The starting design is a 92-residue minibinder of two helices, set against a transcriptional regulator from Streptomyces. All structures and binding outcomes here come from computation, not measurement.

Target sequence: MPEAHETSVPHGVGVMMVPPWREGLVVAVLPDVYRDIVEIISDAPGPMQAKQIVPRIGLPTTTGKIEGTRGKLKRLVERGWLDEDTPGQFTLARQGPGRDRANSQ

Starting binder: HESPEQRRRKRRIRRLIRRLNAIIYELSDEKKELDKITKEMLEEAAKIKSPKKRKRLENEIDEEYARADNKIQDEAQAVLDLIYILLELLRQ

The predicted pose of the binder on its target:
């Protein structure tokens, strides 16, 4: 379990921090919503869009919820958890958690 | 086995980290206030008797919230990047 320390970066009451991916990190280190998103993408047969992810995390497929989810997806890309090879389509990062996914296990 | 100069350098870096952490706390406060205001706006929108007008306004509020929330989260992530750099400098 991560320890709450006096000098550590706050986990932001309402501000969720996505750690940069590095070898050894598992999805469990991500804040709950980000973890759910990465797991959904990991289980998907192909690239996913924000509007496909929104209902799977229990949200209505409205423009605002799609926009909010897209923001989370882009933060995951920036931190090395996902790739966005085609705009709006997301996969596990090949230089990240997708490294071990050359074939199905 | 640190020199006096190295100890002073590390104190300066820790002070910079504390200043950046203060920005994270400010962003957290902004997020809390955004959430509170958005909830109050939705409560007022719920009082609109026309279902069509009510739904339209609720959607607009949600869209603006998403944009504002995304900005706060993006800023927090950028500040965190600076903190990571300073943590790396502490290891030097």
């Amino acid at each position: 379990m991560p320890e709450a320390h006096e000098t550590s970066v706050p986990h932001g009451v309402g501000v969720m921090m996505v750690p940069p991916w590095r070898e050894g990190l598992v999805v469990a280190v991500l804040p709950d919503v980000y973890r759910d998103i990465v797991e959904i993408i990991s289980d998907a047969p192909g690239p996913m869009q924000a509007k496909q992810i929104v209902p799977r995390i229990g949200l209505p497929t409205t423009t605002g919820k799609i926009e909010g989810t897209r923001g989370k997806l882009k933060r995951l890309v920036e931190r090395g958890w996902l790739d966005e090879d085609t705009p709006g389509q997301f996969t596990l990062a090949r230089q990240g958690p997708g490294r071990d996914r050359a074939n199905s296990q | 086995h640190e020199s006096p100069e190295q100890r002073r350098r590390k104190r300066r870096i820790r002070r910079l980290i504390r200043r950046l952490n203060a920005i994270i706390y400010e962003l957290s406060d902004e997020k809390k206030e955004l959430d509170k205001i958005t909830k109050e706006m939705l409560e007022e929108a719920a009082k609109i008797k026309s279902p069509k007008k009510r739904k339209r306004l609720e959607n607009e509020i949600d869209e603006e919230y998403a944009r504002a929330d995304n900005k706060i989260q993006d800023e927090a992530q950028a500040v965190l990047d600076l903190i990571y750099i300073l943590l790396e400098l502490l290891r030097q």

The binder's first helix lies along an extended target loop, around Pro10 to Met17. Its second helix follows the target's helical surface from Thr63 to Arg79 and also touches that loop. Each mutant is compared with the template, the best design so far, initially this one.

## E63D+Q73H

Binder Glu63 rests on target Thr63, while binder Gln73 hydrogen-bonds to the target's Gly14 and Met16 backbone and leans on Arg75. With E63D+Q73H, the modelled complex seems far more loosely bound. No reliable pose emerges. A histidine ring may be unable to reproduce glutamine's backbone bonds, though the shorter aspartate could also contribute.

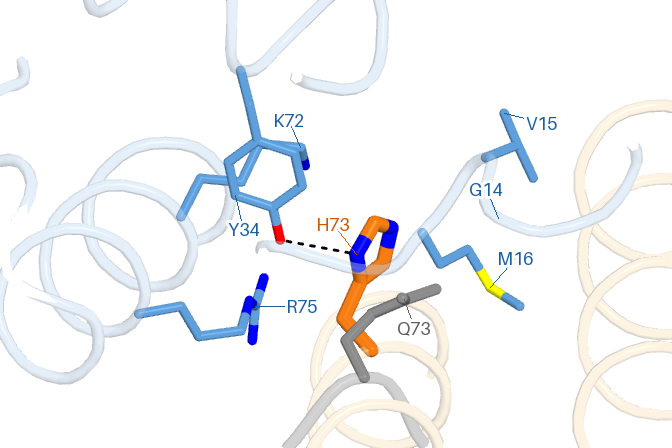
Q73H near target Gly14, Met16 and Arg75, with the old side chain gray, the new one orange and target residues blue. Only one of the repeated predictions is pictured each time, with dashes for its possible hydrogen bonds; a bond that most other predictions lack is treated as absent in the text.

## A66N+N70Q

Binder Ala66 sits against target Gly64 and Glu67; binder Asn70 bonds to the Glu67 backbone and Arg75. This mutant is predicted to underperform the template badly, and it cannot be placed with confidence. Both side chains grow, perhaps awkwardly where the helices approach closely.

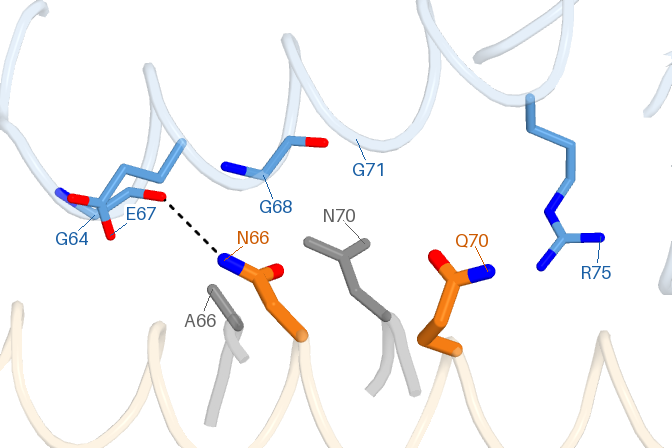
A66N+N70Q beside target Gly64, Glu67 and Arg75.

## N21R+S28N

Binder Asn21 grazes target Thr7 and Pro10, and binder Ser28 bonds to the target's Val13 backbone. With N21R+S28N, predicted affinity stays about the same, so the template is kept. Arg21 only brushes the target, and Asn28 bonds to the Gly14 and Val15 backbone instead, apparently an even trade.

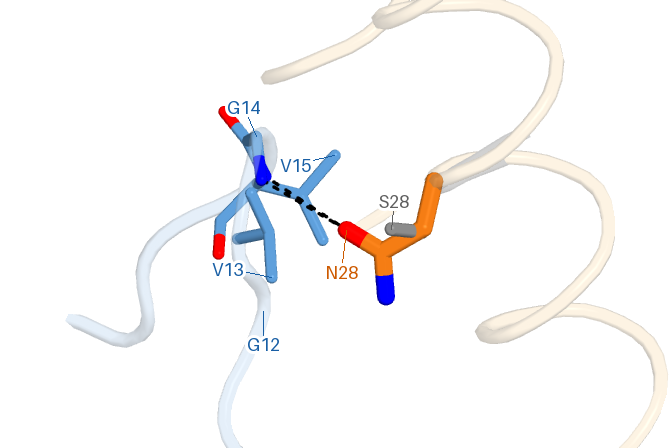
S28N along target Val13, Gly14 and Val15.

## N21Q+D62E+A66E+Q73E

Binder Asp62 forms a salt bridge with target Lys65; it changes along with the peripheral Asn21, the small Ala66 and the loop-binding Gln73. When these mutations are introduced, the predicted complex is weaker. The pose shifts: Gln21 bonds to target Ser8, Glu62 to Thr62, Glu66 pairs with Lys65, and Glu73 with Lys72 and Arg75. These gains may not repay the lost backbone bonds from binder positions 70 and 73.

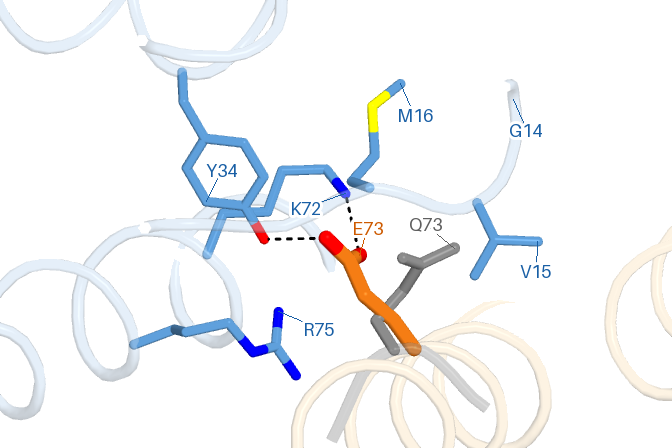
Q73E among target Gly14, Met16, Tyr34, Lys72 and Arg75.

## K32L+L80Q

Binder Lys32 touches target Val13, and binder Leu80 lies against Val9 and Met17. Of the two designs, the better predicted binder is the mutant, which becomes the template. Leu32 keeps Val13, and Gln80 keeps only Met17. Binder Gln73 and Ala76 now meet target Val15, and Gln77 bonds to the Val18 backbone, so the loop may be better seated.

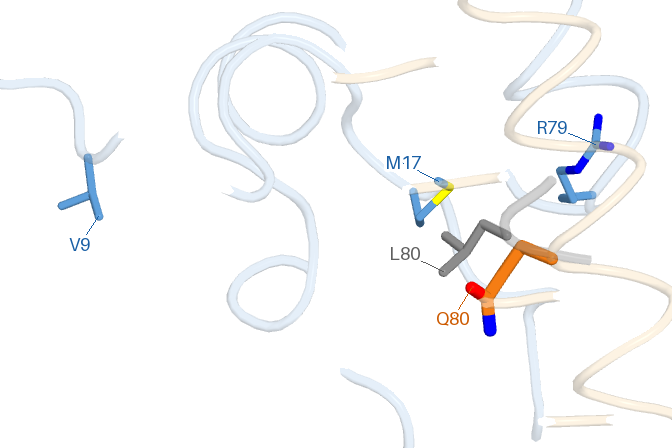
L80Q near target Val9, Met17 and Arg79.

## E63S+Q77R

Binder Glu63 contacts target Thr63; binder Gln77 lies between target Val18 and Arg79. With E63S+Q77R, the predicted complex seems much looser, with no dependable pose. An arginine beside the target's Arg75 and Arg79 could be repelled, although the serine's effect is not separable.

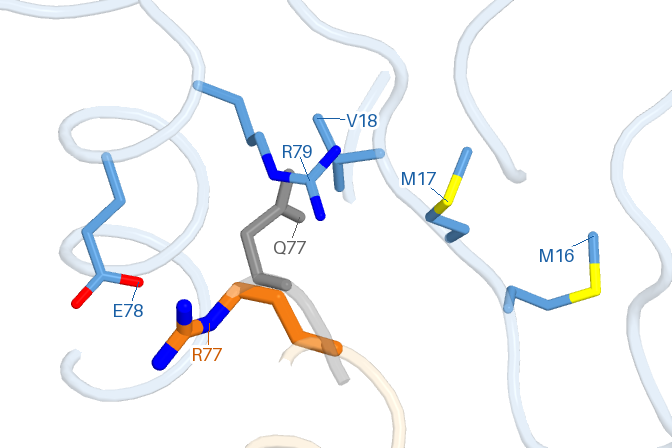
Q77R near target Val18, Glu78 and Arg79.

## A66K+Q73R

Binder Ala66 still faces target Gly64 and Glu67, and Gln73 still holds the target loop's backbone. The mutant falls far short of the template in predicted binding, and its placement is uncertain. Two long cations near target Lys65, Lys72 and Arg75 plausibly bring both crowding and repulsion.

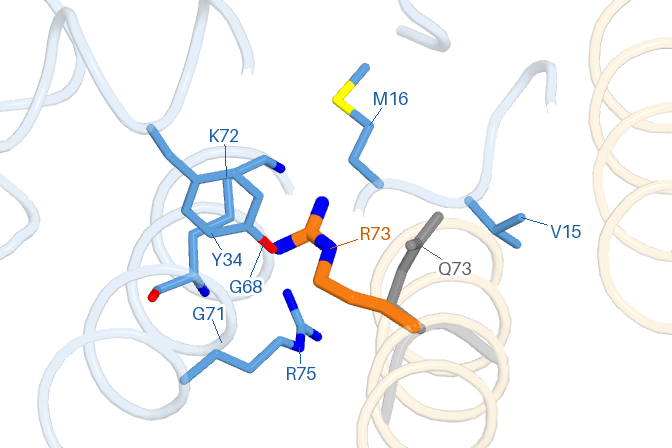
Q73R laid onto the template's pose, near target Val15, Met16, Lys72 and Arg75.

## T38I+N70Y

Binder Thr38 has no steady target contact, whereas Asn70 links target Glu67 and Arg75. With T38I+N70Y, affinity is expected to drop sharply. No trustworthy arrangement is found. Tyrosine is the likelier cause, putting a large ring where a compact amide made hydrogen bonds.

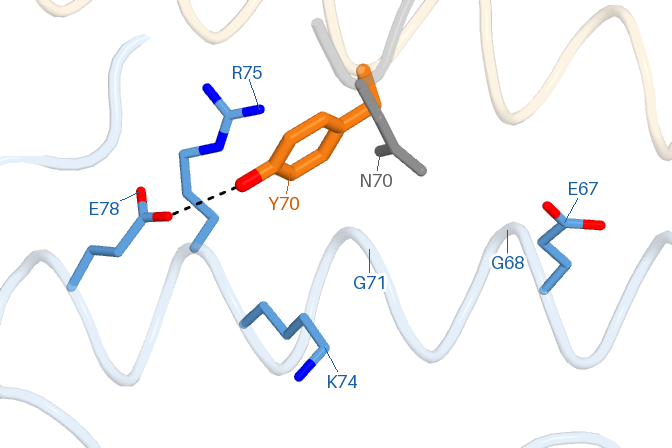
N70Y beside target Glu67, Gly71 and Arg75.

## N70I+Q77E

Binder Asn70 bonds to target Glu67 and Arg75, and binder Gln77 to the Val18 backbone. When N70I+Q77E is introduced, the modelled complex is far weaker and lacks a settled pose. Neither replacement side chain normally donates a hydrogen bond, which may matter opposite backbone carbonyls.

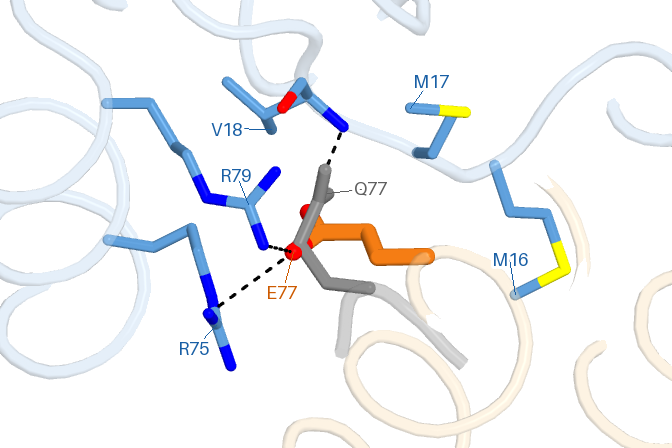
Q77E near target Val18, Arg75 and Arg79.

## L32M+L42I+I72E+Q73E

In the binder, Leu32 touches target Val13, Leu42 makes no lasting contact, Ile72 grazes Val15, and Gln73 bonds to the loop. The template is by far the better predicted binder; the mutant finds no convincing position. Adjacent carboxylates probably suit the greasy Val15 and nearby carbonyls poorly, but four mutations obscure the cause.

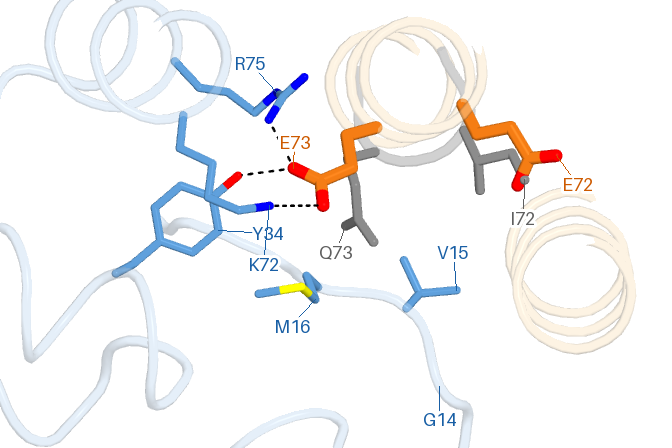
I72E+Q73E near target Gly14, Val15, Met16 and Arg75.

## K31N+L32Q

Binder Lys31 lies on target Gly14, and Leu32 on Val13. With K31N+L32Q, the modelled complex seems more tightly bound, and this becomes the template. Both amides keep those contacts. Further along, binder Gln77 trades target Val18 for bonds to Glu78 and the Arg75 backbone, while binder Asn70 loses one bond to Arg75. The local contacts do not explain the gain.

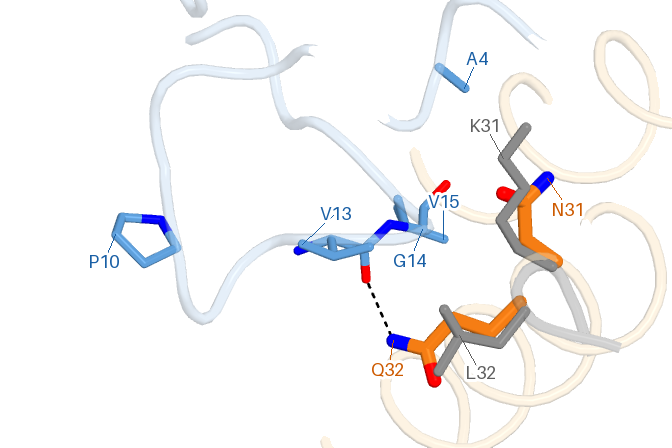
K31N+L32Q beside target Val13, Gly14 and Val15.

## A66S+Q77N

Binder Ala66 contacts target Gly64 and Glu67, while Gln77 now engages target Arg75, Glu78 and Arg79. This mutant is predicted to underperform the template. Ser66 adds a bond to the Gly64 backbone, and Asn77 bonds to Glu78 and Arg79 but loses Arg75. The shorter amide may simply lack the reach.

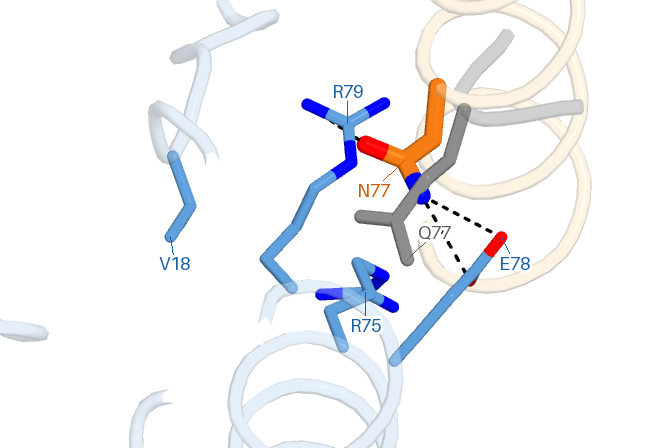
Q77N near target Arg75, Glu78 and Arg79.

## I24Y+E63D+A66Y+D81P

Binder Ile24 brushes target Met17, Glu63 and Ala66 meet the target helix beginning at Thr63, and Asp81 pairs with target Arg79. With these mutations, predicted affinity falls steeply and no credible pose remains. Proline could disrupt the binder's helix, and tyrosine probably overfills the space at position 66.

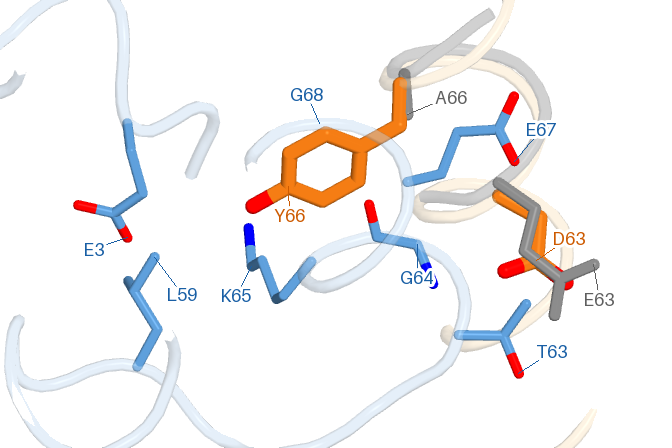
E63D+A66Y laid onto the template's pose, near target Thr63, Gly64 and Glu67.

## N21H+A66S+D81N+L87H

Binder Asn21 and Leu87 have no steady contacts, Ala66 faces target Gly64, and Asp81 pairs with target Arg79 but sits near the like-charged Glu78. When these mutations are introduced, the predicted complex is tighter, giving a new template. Ser66 bonds to the Gly64 backbone and Asn81 to both Glu78 and Arg79; His21 only skims target His11, and His87 stays clear. Relieved repulsion and the added bonds probably help, though no mutation is isolated. Serine's presence here also points toward Q77N as the earlier liability.

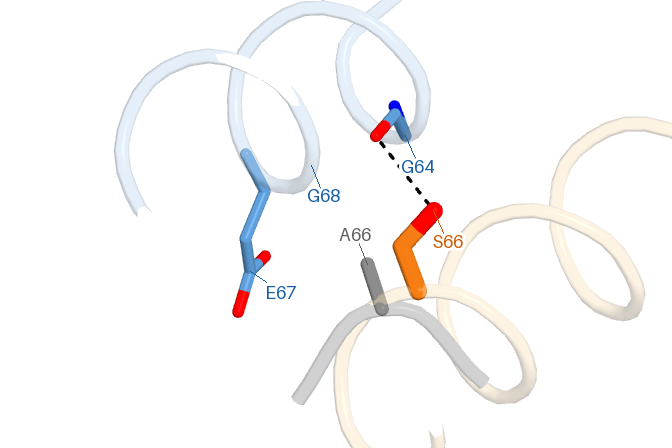
A66S beside target Gly64, Glu67 and Gly68.

## N31K+D62E

Binder Asn31 touches target Gly14, and Asp62 both packs and pairs with target Lys65. Here the better predicted binder is the template. Lys31 reaches Gly14 and Val15, while Glu62 keeps the salt bridge without the packing. Binder Gln73 and Ala76 both lose target Val15, suggesting a less snug loop.

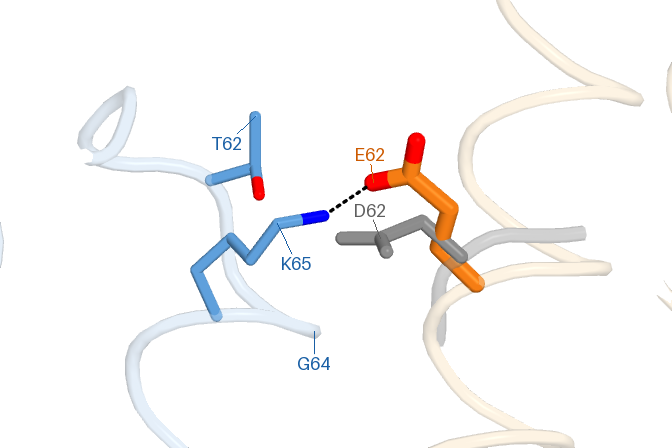
D62E near target Thr62, Gly64 and Lys65.

## A76D+Q77R

Binder Ala76 lies against target Val15, and Gln77 bonds to target Arg75, Glu78 and Arg79. With A76D+Q77R, the modelled complex seems far looser, and its geometry is unreliable. Aspartate would press a charge against valine, and arginine again meets an already cationic patch.

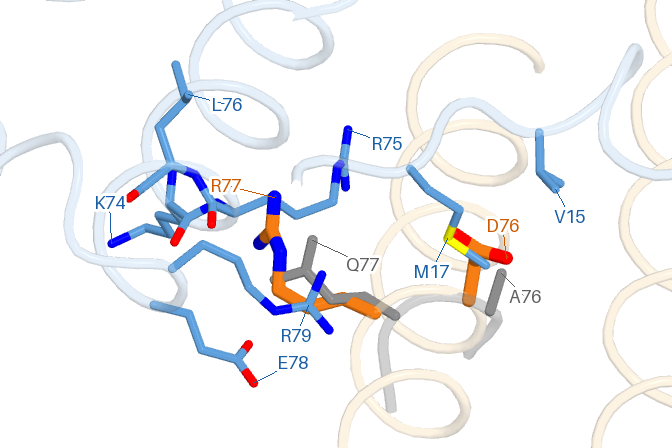
A76D+Q77R laid onto the template's pose, near target Val15, Arg75 and Arg79.

## I24N+A76E+N81A+Y84F

Binder Ile24, Ala76 and Tyr84 rest on target Met17, Val15 and Pro20 respectively, and Asn81 bonds to Glu78 and Arg79. The mutant trails the template widely in predicted binding, with no secure pose. Two nonpolar contacts turn polar and Asn81's side-chain bonds are removed; any of these could be responsible.

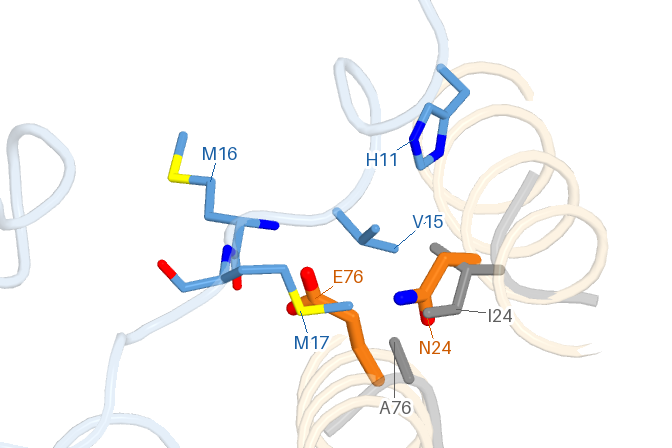
I24N+A76E laid onto the template's pose, near target Val15 and Met17.

## Q32R+Y84Q

Binder Gln32 only grazes target Val13 and Gly14, while Tyr84 packs against target Pro20. With Q32R+Y84Q, affinity is expected to decrease greatly, and the binder has no well-defined placement. Aromatic rings stack well on proline, so losing that ring is the more natural suspect.

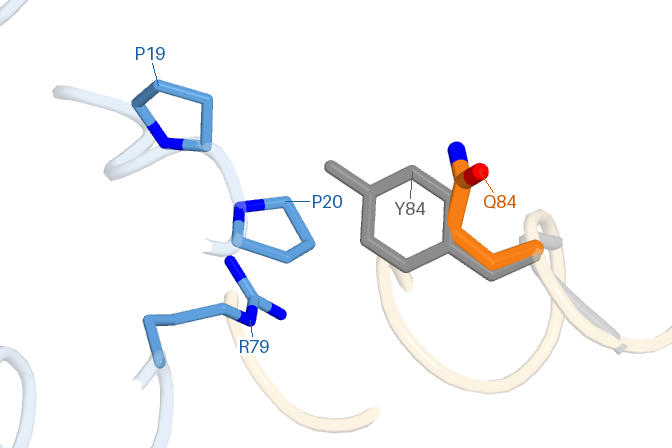
Y84Q laid onto the template's pose, near target Pro19, Pro20 and Arg79.

## E43L+N81Q

Binder Glu43 makes no steady target contact, and Asn81 bridges target Glu78 and Arg79. When E43L+N81Q is introduced, the predicted complex is much weaker, without a confident pose. An extra methylene could misplace the amide, or Leu43 could disturb the binder itself; the contacts cannot tell us which.

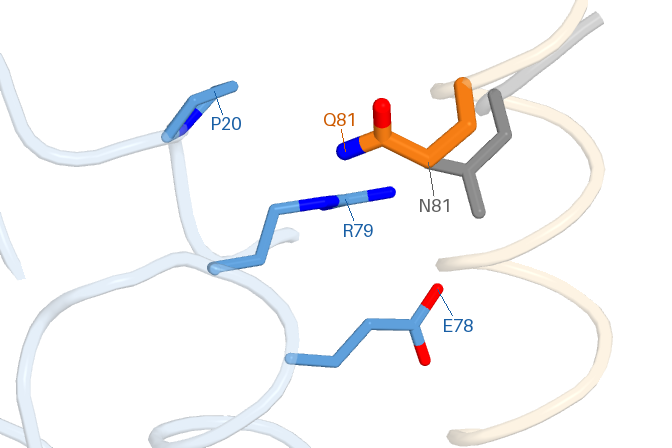
N81Q laid onto the template's pose, near target Pro20, Glu78 and Arg79.

## What the target wants

The best design carries N21H+K31N+K32Q+A66S+L80Q+D81N+L87H. It is predicted to bind far better than the start, with a confidently modelled interface.

Final binder: HESPEQRRRKRRIRRLIRRLHAIIYELSDENQELDKITKEMLEEAAKIKSPKKRKRLENEIDEEYSRADNKIQDEAQAVQNLIYILHELLRQ

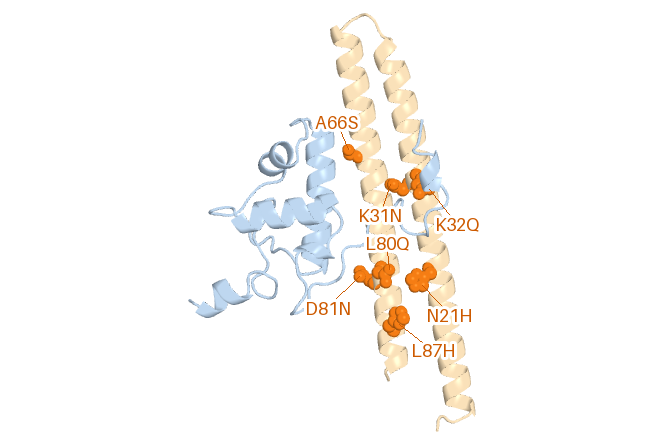
The final complex, with the target pale blue, the binder pale orange and side chains that differ from the start as orange spheres.

The predictions favor neutral amides of the right length along the binder's second helix: Asn70 for the target's Glu67 backbone and Arg75, Gln73 for the loop backbone, Gln77 for Arg75, Glu78 and Arg79, and Asn81 for Glu78 and Arg79. The best design flanks these with salt bridges, from binder Asp62, Arg67 and Asp74 to target Lys65, Glu67 and Arg75 respectively.

They also favor small side chains where the partners come close, with binder Ser66 on target Gly64 and Ala76 on Val15. Binder Ile24 and Gln80 cover target Met17, Tyr84 covers Pro20, and a small polar residue at 28 bonds to the loop backbone. Binder positions 21 and 32 appear more forgiving.

Since mutations always came in groups, the cautions are inferences: the predictions argue against bulk at binder positions 66 and 70, charge at 73, 76 and 77, and proline within the contact helix.